# Substitutions in an antibody Fv against Aeropyrum Cas2

The target is the CRISPR-associated endoribonuclease Cas2 from Aeropyrum: MALRVVVVYDISDDGVRLRVARTLESWGLYRIQRSAFVGRMQRARMRDLARLLEGMIDPGTDTVHIIPLPSHEWERTLVLGTPWGERRVASAALLQG

The starting Fv, numbered sequentially along each chain: VH: EVQLVESGGGLVQPGGSLRLSCSASGFPFSKYHMHWVRQVPGKGLVWISFTNADGDDKAYADSVRGRFIISRDNAKNTLYLEMNNLRGEDTAVYYCARFKRGFDDWGQGTLVTVSS VL: DIQLTQSPDSLAVSLGERATINCKSSQSLYESGADINYLNWYQQRPGQPPRLLIHWADTRASGVPDRFSGSGFGTDFTLTITSLQAEDVAIYYCQQSYGLPYTFGQGTKLEIK

In silico complex, binder last:
Amino acid sequence: MALRVVVVYDISDDGVRLRVARTLESWGLYRIQRSAFVGRMQRARMRDLARLLEGMIDPGTDTVHIIPLPSHEWERTLVLGTPWGERRVASAALLQG
Amino acid sequence: EVQLVESGGGLVQPGGSLRLSCSASGFPFSKYHMHWVRQVPGKGLVWISFTNADGDDKAYADSVRGRFIISRDNAKNTLYLEMNNLRGEDTAVYYCARFKRGFDDWGQGTLVTVSS
Amino acid sequence: DIQLTQSPDSLAVSLGERATINCKSSQSLYESGADINYLNWYQQRPGQPPRLLIHWADTRASGVPDRFSGSGFGTDFTLTITSLQAEDVAIYYCQQSYGLPYTFGQGTKLEIK
């Protein structure tokens, strides 16, 4: 069964942080905040992602949370302020690239 | 200083069981994925098993699946490998290893000999 | 499973000279999002556990001398040791961390000629 997976991270090294973000995008997740991504994913794929990210980060200084949610719980998310993807028209073009 | 110390190896008959321990110090053990890798004397390295930091995601090489159980106790900074129904081909030096972009720290190994 | 094949199985090189060890993977180890090749190199001296030399194909681990370098992309990788020293006598292994099960090459024995 596919889940909605939220990934949030705090990564010290700028190069590693960029690589993590690009990996999440390549796995079909989209950015919702500076260090937060969400997307649909099977539980087995979520475990594969976790193992891959382990190969990139320094566990002594970095933290990544991979949060599985039922889709109906994600749909009930409360968003305060301007959502990341609605801040400007150029944001929609970036999400496609 | 990172240290990993394996123990619990020894001589066992085919079909027997052993439990290996790996005592960790010098790093925040509970944050790291941990692995077991073995090496038949005079032969190459073979990956055996993995557990994530929380201990709830585990994986095994096909050759040991169903016979070996990896576990960890983060309060004691200790990694375990329970080995059941041992066979002659399980004779090897067993290493515990920390994974950080590669296996960046290894214990000294503990020898397991499976012989009649 | 991803198979790794090293070449040569053994080599003898004179002190101060250059040694080259190759590793070929049965499938690509490159992850385009991260721009990382998940190929690692290890040194194992007699009677000792392995020591990580290179991760991500080309990045030296902490404390590894500059004479060790890695290169390659996708399925083809190389470990180069320049200015060979006596302490470099060891067996060298490549290893992939692209996916479980992680696998090792069969090893390359390096000796002094």
């Amino acid at each position: 069964m596919a889940l909605r997976v939220v990934v949030v991270y705090d990564i010290s090294d700028d190069g590693v942080r960029l690589r993590v973000a690009r990996t999440l995008e390549s796995w079909g997740l989209y950015r919702i905040q500076r260090s937060a991504f969400v997307g649909r994913m099977q539980r087995a794929r979520m475990r594969d992602l976790a193992r891959l990210l382990e190969g990139m980060i320094d566990p002594g200084t970095d933290t990544v949370h991979i949060i599985p949610l039922p889709s109906h719980e994600w749909e009930r998310t409360l968003v305060l302020g301007t959502p990341w993807g609605e801040r400007r028209v150029a944001s929609a073009a970036l999400l496609q690239g | 200083e990172v240290q990993l110390v394996e123990s619990g190896g020894g001589l066992v008959q085919p079909g027997g069981s052993l439990r290996l321990s790996c005592s960790a110090s010098g790093f925040p053990f509970s944050k790291y994925h941990m692995h077991w890798v073995r090496q038949v004397p005079g032969k190459g390295l073979v990956w055996i098993s993995f557990t994530n930091a929380d201990g709830d995601d585990k994986a095994y090489a096909d050759s040991v699946r169903g016979r070996f159980i990896i576990s960890r106790d983060n309060a004691k900074n200790t990694l375990y490998l329970e080995m059941n129904n041992l066979r002659g081909e399980d004779t090897a030096v067993y290493y515990c290893a920390r994974f950080k972009r590669g296996f960046d720290d290894w214990g000294q190994g503990t020898l397991v000999t499976v012989s009649s | 499973d991803i198979q790794l094949t090293q070449s040569p199985d053994s080599l003898a090189v004179s002190l101060g000279e250059r040694a080259t060890i190759n590793c070929k993977s049965s499938q690509s180890l490159y992850e385009s999002g991260a721009d990382i090749n998940y190929l690692n190199w290890y040194q194992q001296r007699p009677g000792q556990p392995p020591r990580l030399l290179i991760h991500w194909a080309d990045t030296r681990a902490s404390g590894v001398p500059d004479r060790f370098s890695g290169s390659g992309f996708g399925t083809d990788f190389t470990l180069t040791i320049t200015s060979l020293q006596a302490e470099d006598v060891a067996i060298y292994y490549c290893q992939q961390s692209y996916g479980l099960p992680y696998t090792f090459g069969q090893g390359t024995k390096l000796e002094i000629k």

All structures and binding outcomes here are computer predictions, with nothing measured in the lab.

## Design 1: light-chain E31I

With light-chain E31I in CDR-L1, predicted affinity falls. The glutamate hydrogen-bonds to target S26 and rests against target L52. Isoleucine cannot make that hydrogen bond, but no reliable complex emerges to show whether this is the cause. The starting Fv remains the template.

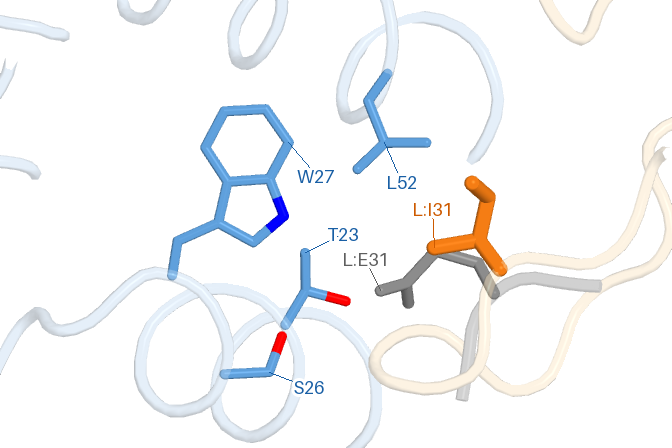
Light-chain E31I beside target T23, S26, W27 and L52, with the old side chain gray, the new one orange and target residues blue. Dashes in these pictures mark polar contacts in a single prediction; some don't hold up in repeat predictions, and the text doesn't count them.

## Design 2: light-chain I36L and L100Y

Combining light-chain I36L in CDR-L1 and L100Y in CDR-L3 raises predicted affinity, and both enter the template. Leucine lies against target R19, as isoleucine does. The tyrosine keeps the contact with target R51 and adds a hydrogen bond to target E54, which a leucine side chain cannot offer.

Elsewhere, heavy-chain Y32 and H35 gain hydrogen bonds to target D58 and E54, respectively. This comparison alone cannot divide the credit between the substitutions.

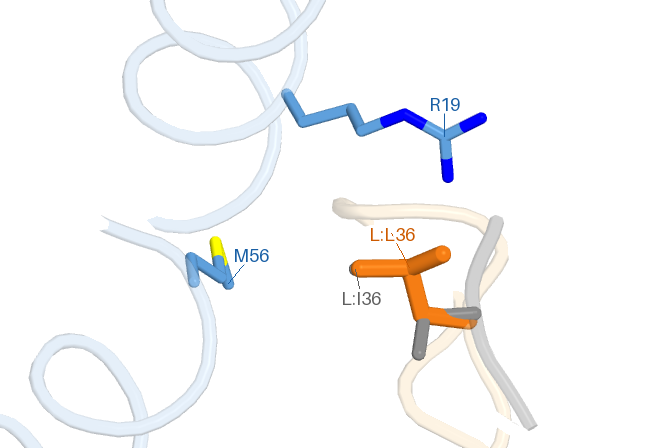
Light-chain I36L with target R19 and M56.

## Design 3: heavy-chain F99I and light-chain Y100M

Heavy-chain F99I in CDR-H3 plus light-chain Y100M is predicted to bind far worse. In the template, the phenylalanine covers target E54 and G55, while the tyrosine meets target R51 and E54. Flat rings may suit this helical surface, especially where glycine leaves the backbone exposed. The new complex is too uncertain to show which loss matters more.

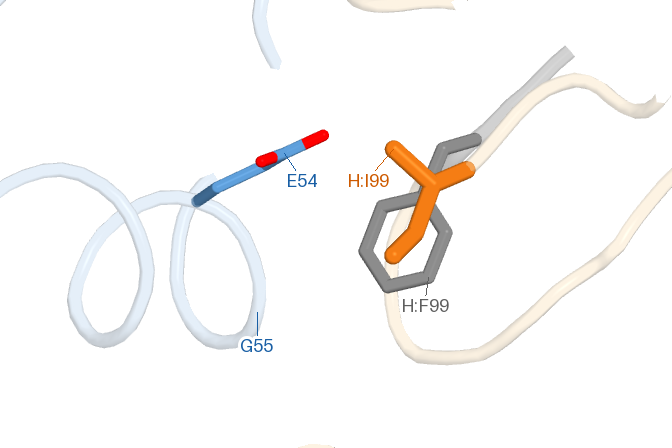
Heavy-chain F99I with target E54 and G55.

## Design 4: light-chain Y100L

Predicted affinity falls with the reversion light-chain Y100L. Leucine still touches target R51, but the hydrogen bond to target E54 disappears, as do those from heavy-chain Y32 to target D58 and heavy-chain H35 to target E54. This single change shows that the tyrosine contributes in this template, perhaps by steadying neighboring polar contacts, and it stays.

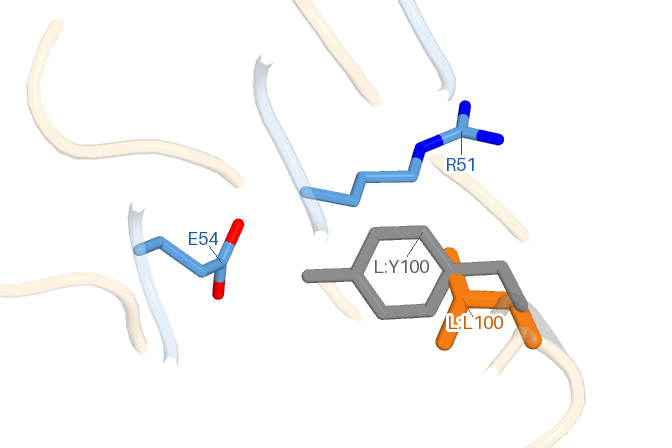
Light-chain Y100L with target R51 and E54.

## Design 5: heavy-chain Y32R

Heavy-chain Y32R in CDR-H1 sharply lowers predicted affinity. The tyrosine hydrogen-bonds to target D58 and lies along P59 and G60 in the same target loop. Arginine might seem a natural partner for the aspartate, yet the Fv cannot be placed with confidence. The ring's fit against proline and glycine probably matters more than an added charge.

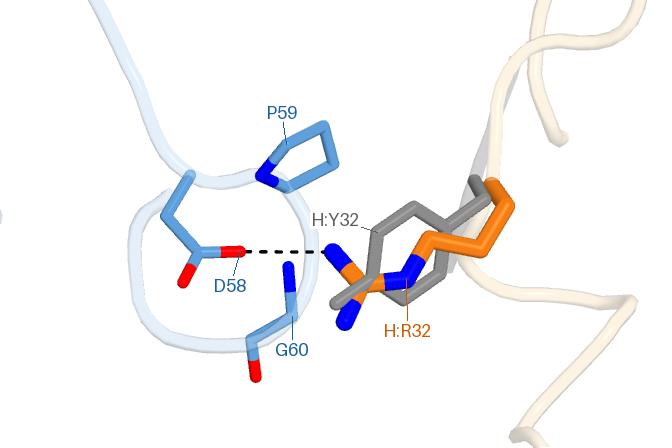
Heavy-chain Y32R with target D58, P59 and G60.

## Design 6: light-chain E31I

Light-chain E31I, now alongside light-chain L36 and Y100, is predicted to bind far better and joins the template. Here the glutamate touches target T23 and hydrogen-bonds to target S26 and W27. Isoleucine trades these for a hydrophobic contact with target L52. Heavy-chain K31 and D57 also gain contacts with target P59 and R47, respectively, although the heavy-chain hydrogen bonds gained in design 2 are lost.

A nonpolar side chain may spare the cost of burying a charge beside leucine. Since the same substitution lowers predicted affinity in design 1, any such benefit appears to depend on the other light-chain changes.

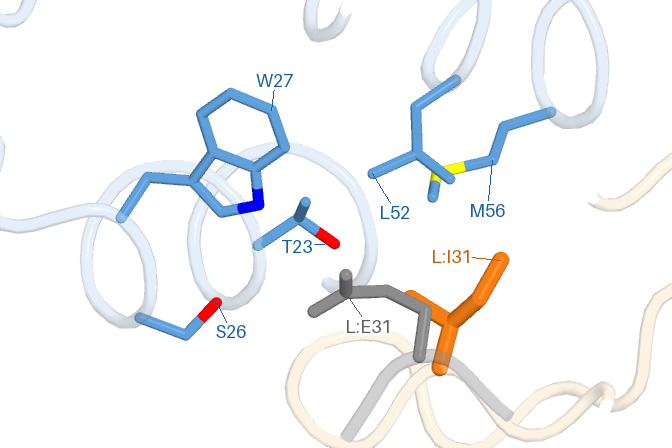
Light-chain E31I with target T23, S26, W27, L52 and M56.

## Design 7: light-chain W56F and Y100R

Predicted affinity falls steeply with light-chain W56F in CDR-L2 and light-chain Y100R. The tryptophan donates a hydrogen bond to the backbone of target G55 and leans on target M56. Phenylalanine lacks that donor, while arginine would bring positive charge near target R51. Either could hurt, and there is no dependable structure to separate them.

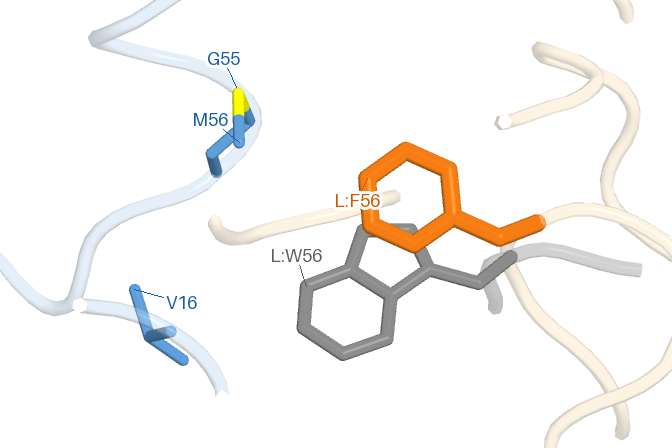
Light-chain W56F with target V16, G55 and M56.

## Design 8: heavy-chain A59D and light-chain L36A

The design with heavy-chain A59D in CDR-H2 and light-chain L36A is predicted to bind much worse. Aspartate turns a glancing contact with target R51 into a salt bridge. However, the new alanine hardly reaches target R19, and hydrogen bonds from light-chain D35 to target R19 and light-chain Y38 to target L52 vanish. A looser CDR-L1 may outweigh the salt bridge, though the aspartate could carry its own cost.

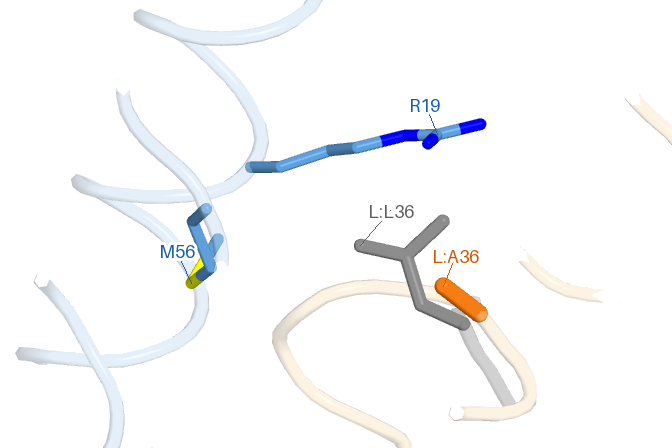
Light-chain L36A with target R19 and M56.

## Design 9: heavy-chain F50R and light-chain Y38I

Heavy-chain F50R in CDR-H2 with light-chain Y38I in CDR-L1 brings a large fall in predicted affinity. Where phenylalanine only grazes target R51, arginine forms a salt bridge with target E54 but sits near the like charge of R51.

The tyrosine spans target L52, G55 and M56 and hydrogen-bonds to the L52 backbone, whereas isoleucine makes no lasting contact. Light-chain W56 also loses its bond to target G55. Both repulsion and lost packing are plausible causes.

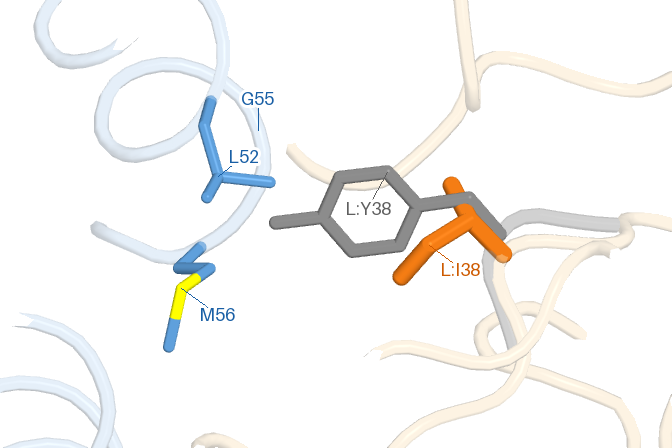
Light-chain Y38I with target L52, G55 and M56.

## Design 10: heavy-chain H33A and G102S

Predicted affinity rises with heavy-chain H33A in CDR-H1 and G102S in CDR-H3, so the template takes both. Alanine gives up the histidine's hydrogen bond and most of its contact with target E54, and neither glycine nor serine steadily touches the target. These local contacts do not explain the gain.

Heavy-chain R101 does pick up contacts with target G55 and I57, suggesting that either or both substitutions let CDR-H3 settle closer.

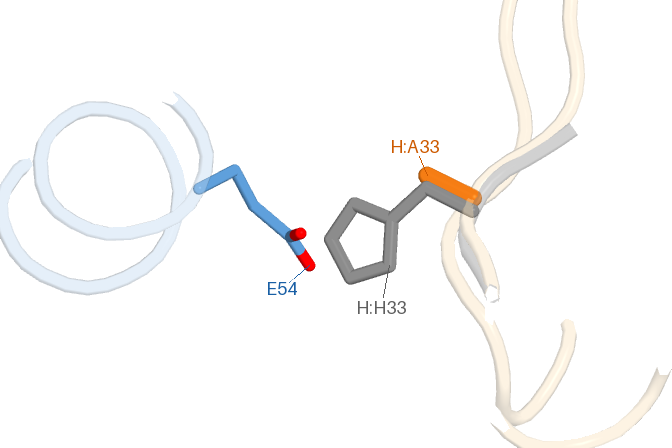
Heavy-chain H33A with target E54.

## Design 11: heavy-chain R101Y and light-chain Y100L

With heavy-chain R101Y and light-chain Y100L, the Fv is predicted to bind worse. The CDR-H3 arginine runs along target G55, M56 and I57 and hydrogen-bonds to the M56 backbone. Tyrosine shifts to target M56, I57 and D58 without that bond, while the light-chain leucine still meets target R51. Y100L is already unfavorable in design 4, so R101Y cannot be assigned the loss.

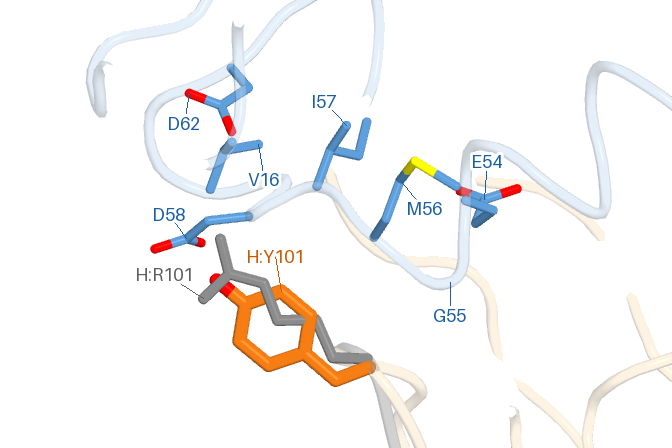
Heavy-chain R101Y with target residues including G55, M56, I57 and D58.

## Design 12: heavy-chain A59W and light-chain L36D

Pairing heavy-chain A59W with light-chain L36D makes predicted affinity fall sharply. No trustworthy arrangement is found, so any explanation is tentative. Tryptophan may crowd the spot where alanine just brushes target R51. Aspartate could in principle pair with target R19, but it removes the nonpolar surface that leucine presents to that residue.

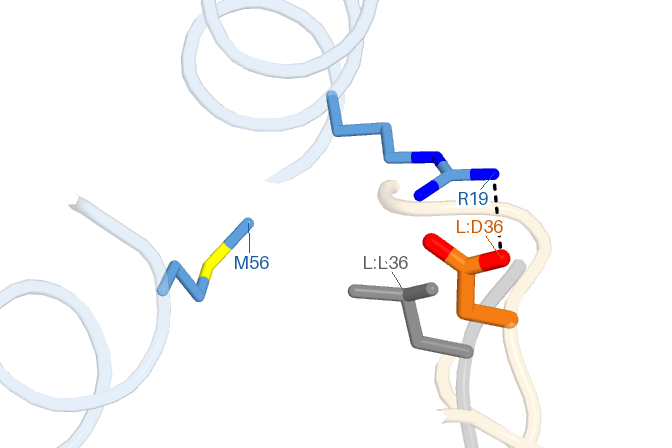
Light-chain L36D with target R19 and M56.

## Design 13: light-chain W56Y

Light-chain W56Y on its own is predicted to bind far worse. Tyrosine is aromatic and can donate a hydrogen bond, yet the binding mode becomes uncertain. Tryptophan's larger ring and the placement of its NH probably let it cover target M56 and reach the target G55 backbone at once.

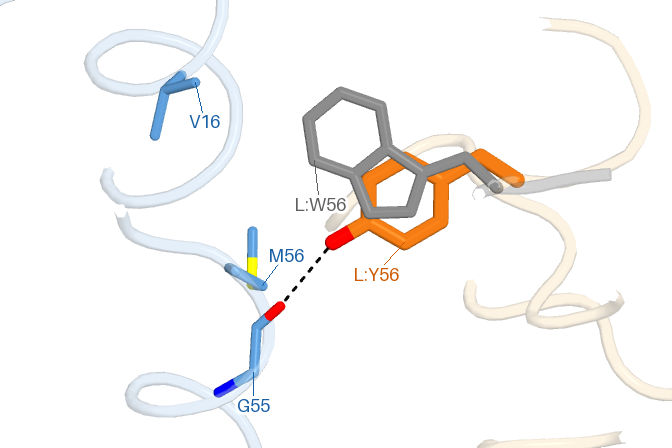
Light-chain W56Y with target V16, G55 and M56.

## Design 14: light-chain A34G and L36T

A steep fall in predicted affinity follows light-chain A34G and L36T. The alanine touches target M56 and hydrogen-bonds through its backbone to target R19, whereas glycine only skims target R19, R22 and T23. Threonine replaces leucine's packing against target R19 with a hydrogen bond. New polar contacts, including some from the heavy chain, apparently cannot offset lost nonpolar surface and a possibly floppier loop.

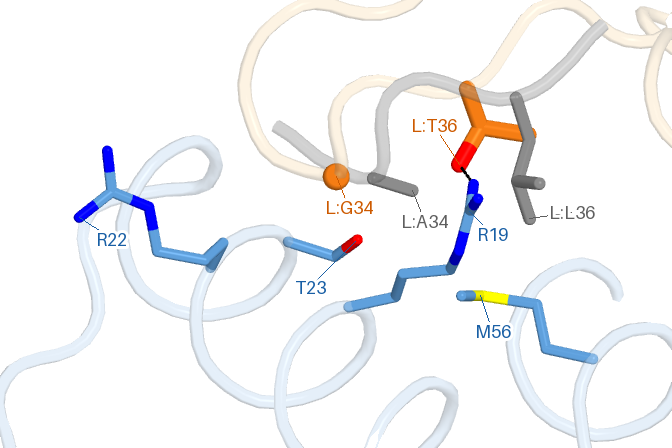
Light-chain A34G and L36T with target R19, R22, T23 and M56.

## Design 15: heavy-chain F99N and light-chain L36T

Heavy-chain F99N together with light-chain L36T is predicted to bind much worse. Smaller polar side chains replace the phenylalanine over target E54 and G55 and the leucine against target R19. Lost packing is a reasonable guess, but the new contacts cannot be reliably modelled.

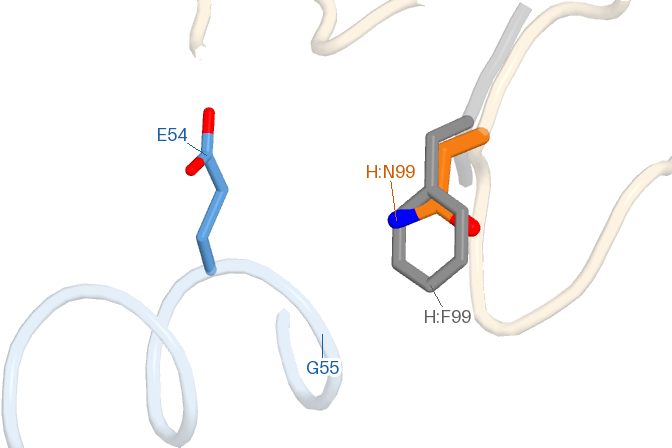
Heavy-chain F99N with target E54 and G55.

## What the predictions favor

Design 10 is the best overall, with a confidently modelled interface and far higher predicted affinity than the start. It carries heavy-chain H33A and G102S and light-chain E31I, I36L and L100Y.

Its sequence: VH: EVQLVESGGGLVQPGGSLRLSCSASGFPFSKYAMHWVRQVPGKGLVWISFTNADGDDKAYADSVRGRFIISRDNAKNTLYLEMNNLRGEDTAVYYCARFKRSFDDWGQGTLVTVSS VL: DIQLTQSPDSLAVSLGERATINCKSSQSLYISGADLNYLNWYQQRPGQPPRLLIHWADTRASGVPDRFSGSGFGTDFTLTITSLQAEDVAIYYCQQSYGYPYTFGQGTKLEIK

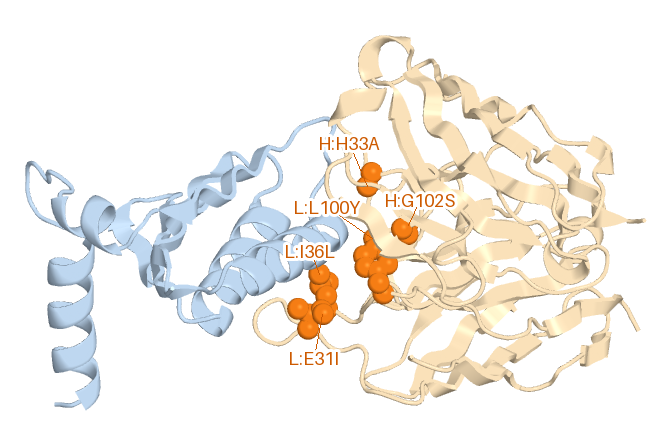
The whole final complex, with the target pale blue, the binder pale orange and side chains that differ from the start as orange spheres.

The predictions favor aromatic side chains along the target helix from R51 to M56: light-chain Y38, W56 and Y100 and heavy-chain F99. Heavy-chain Y32 adds a ring against target P59 and G60. Single substitutions support light-chain W56 and Y100 and heavy-chain Y32, while evidence for the others comes from pairs.

In CDR-L1, they favor nonpolar residues: light-chain L36 against target R19, light-chain A34 against target M56 and, once light-chain L36 and Y100 are present, light-chain I31 against target L52. The modelled interface also has salt bridges from heavy-chain D57 to target R51 and heavy-chain K100 to target D58, with heavy-chain R101 bonding to the target M56 backbone.

They disfavor replacing the contacting rings, even tryptophan with tyrosine, and every design that makes light-chain L36 smaller or polar fares badly. Avoid giving up close packing for a new salt bridge or hydrogen bond, and judge each substitution in the template that will carry it.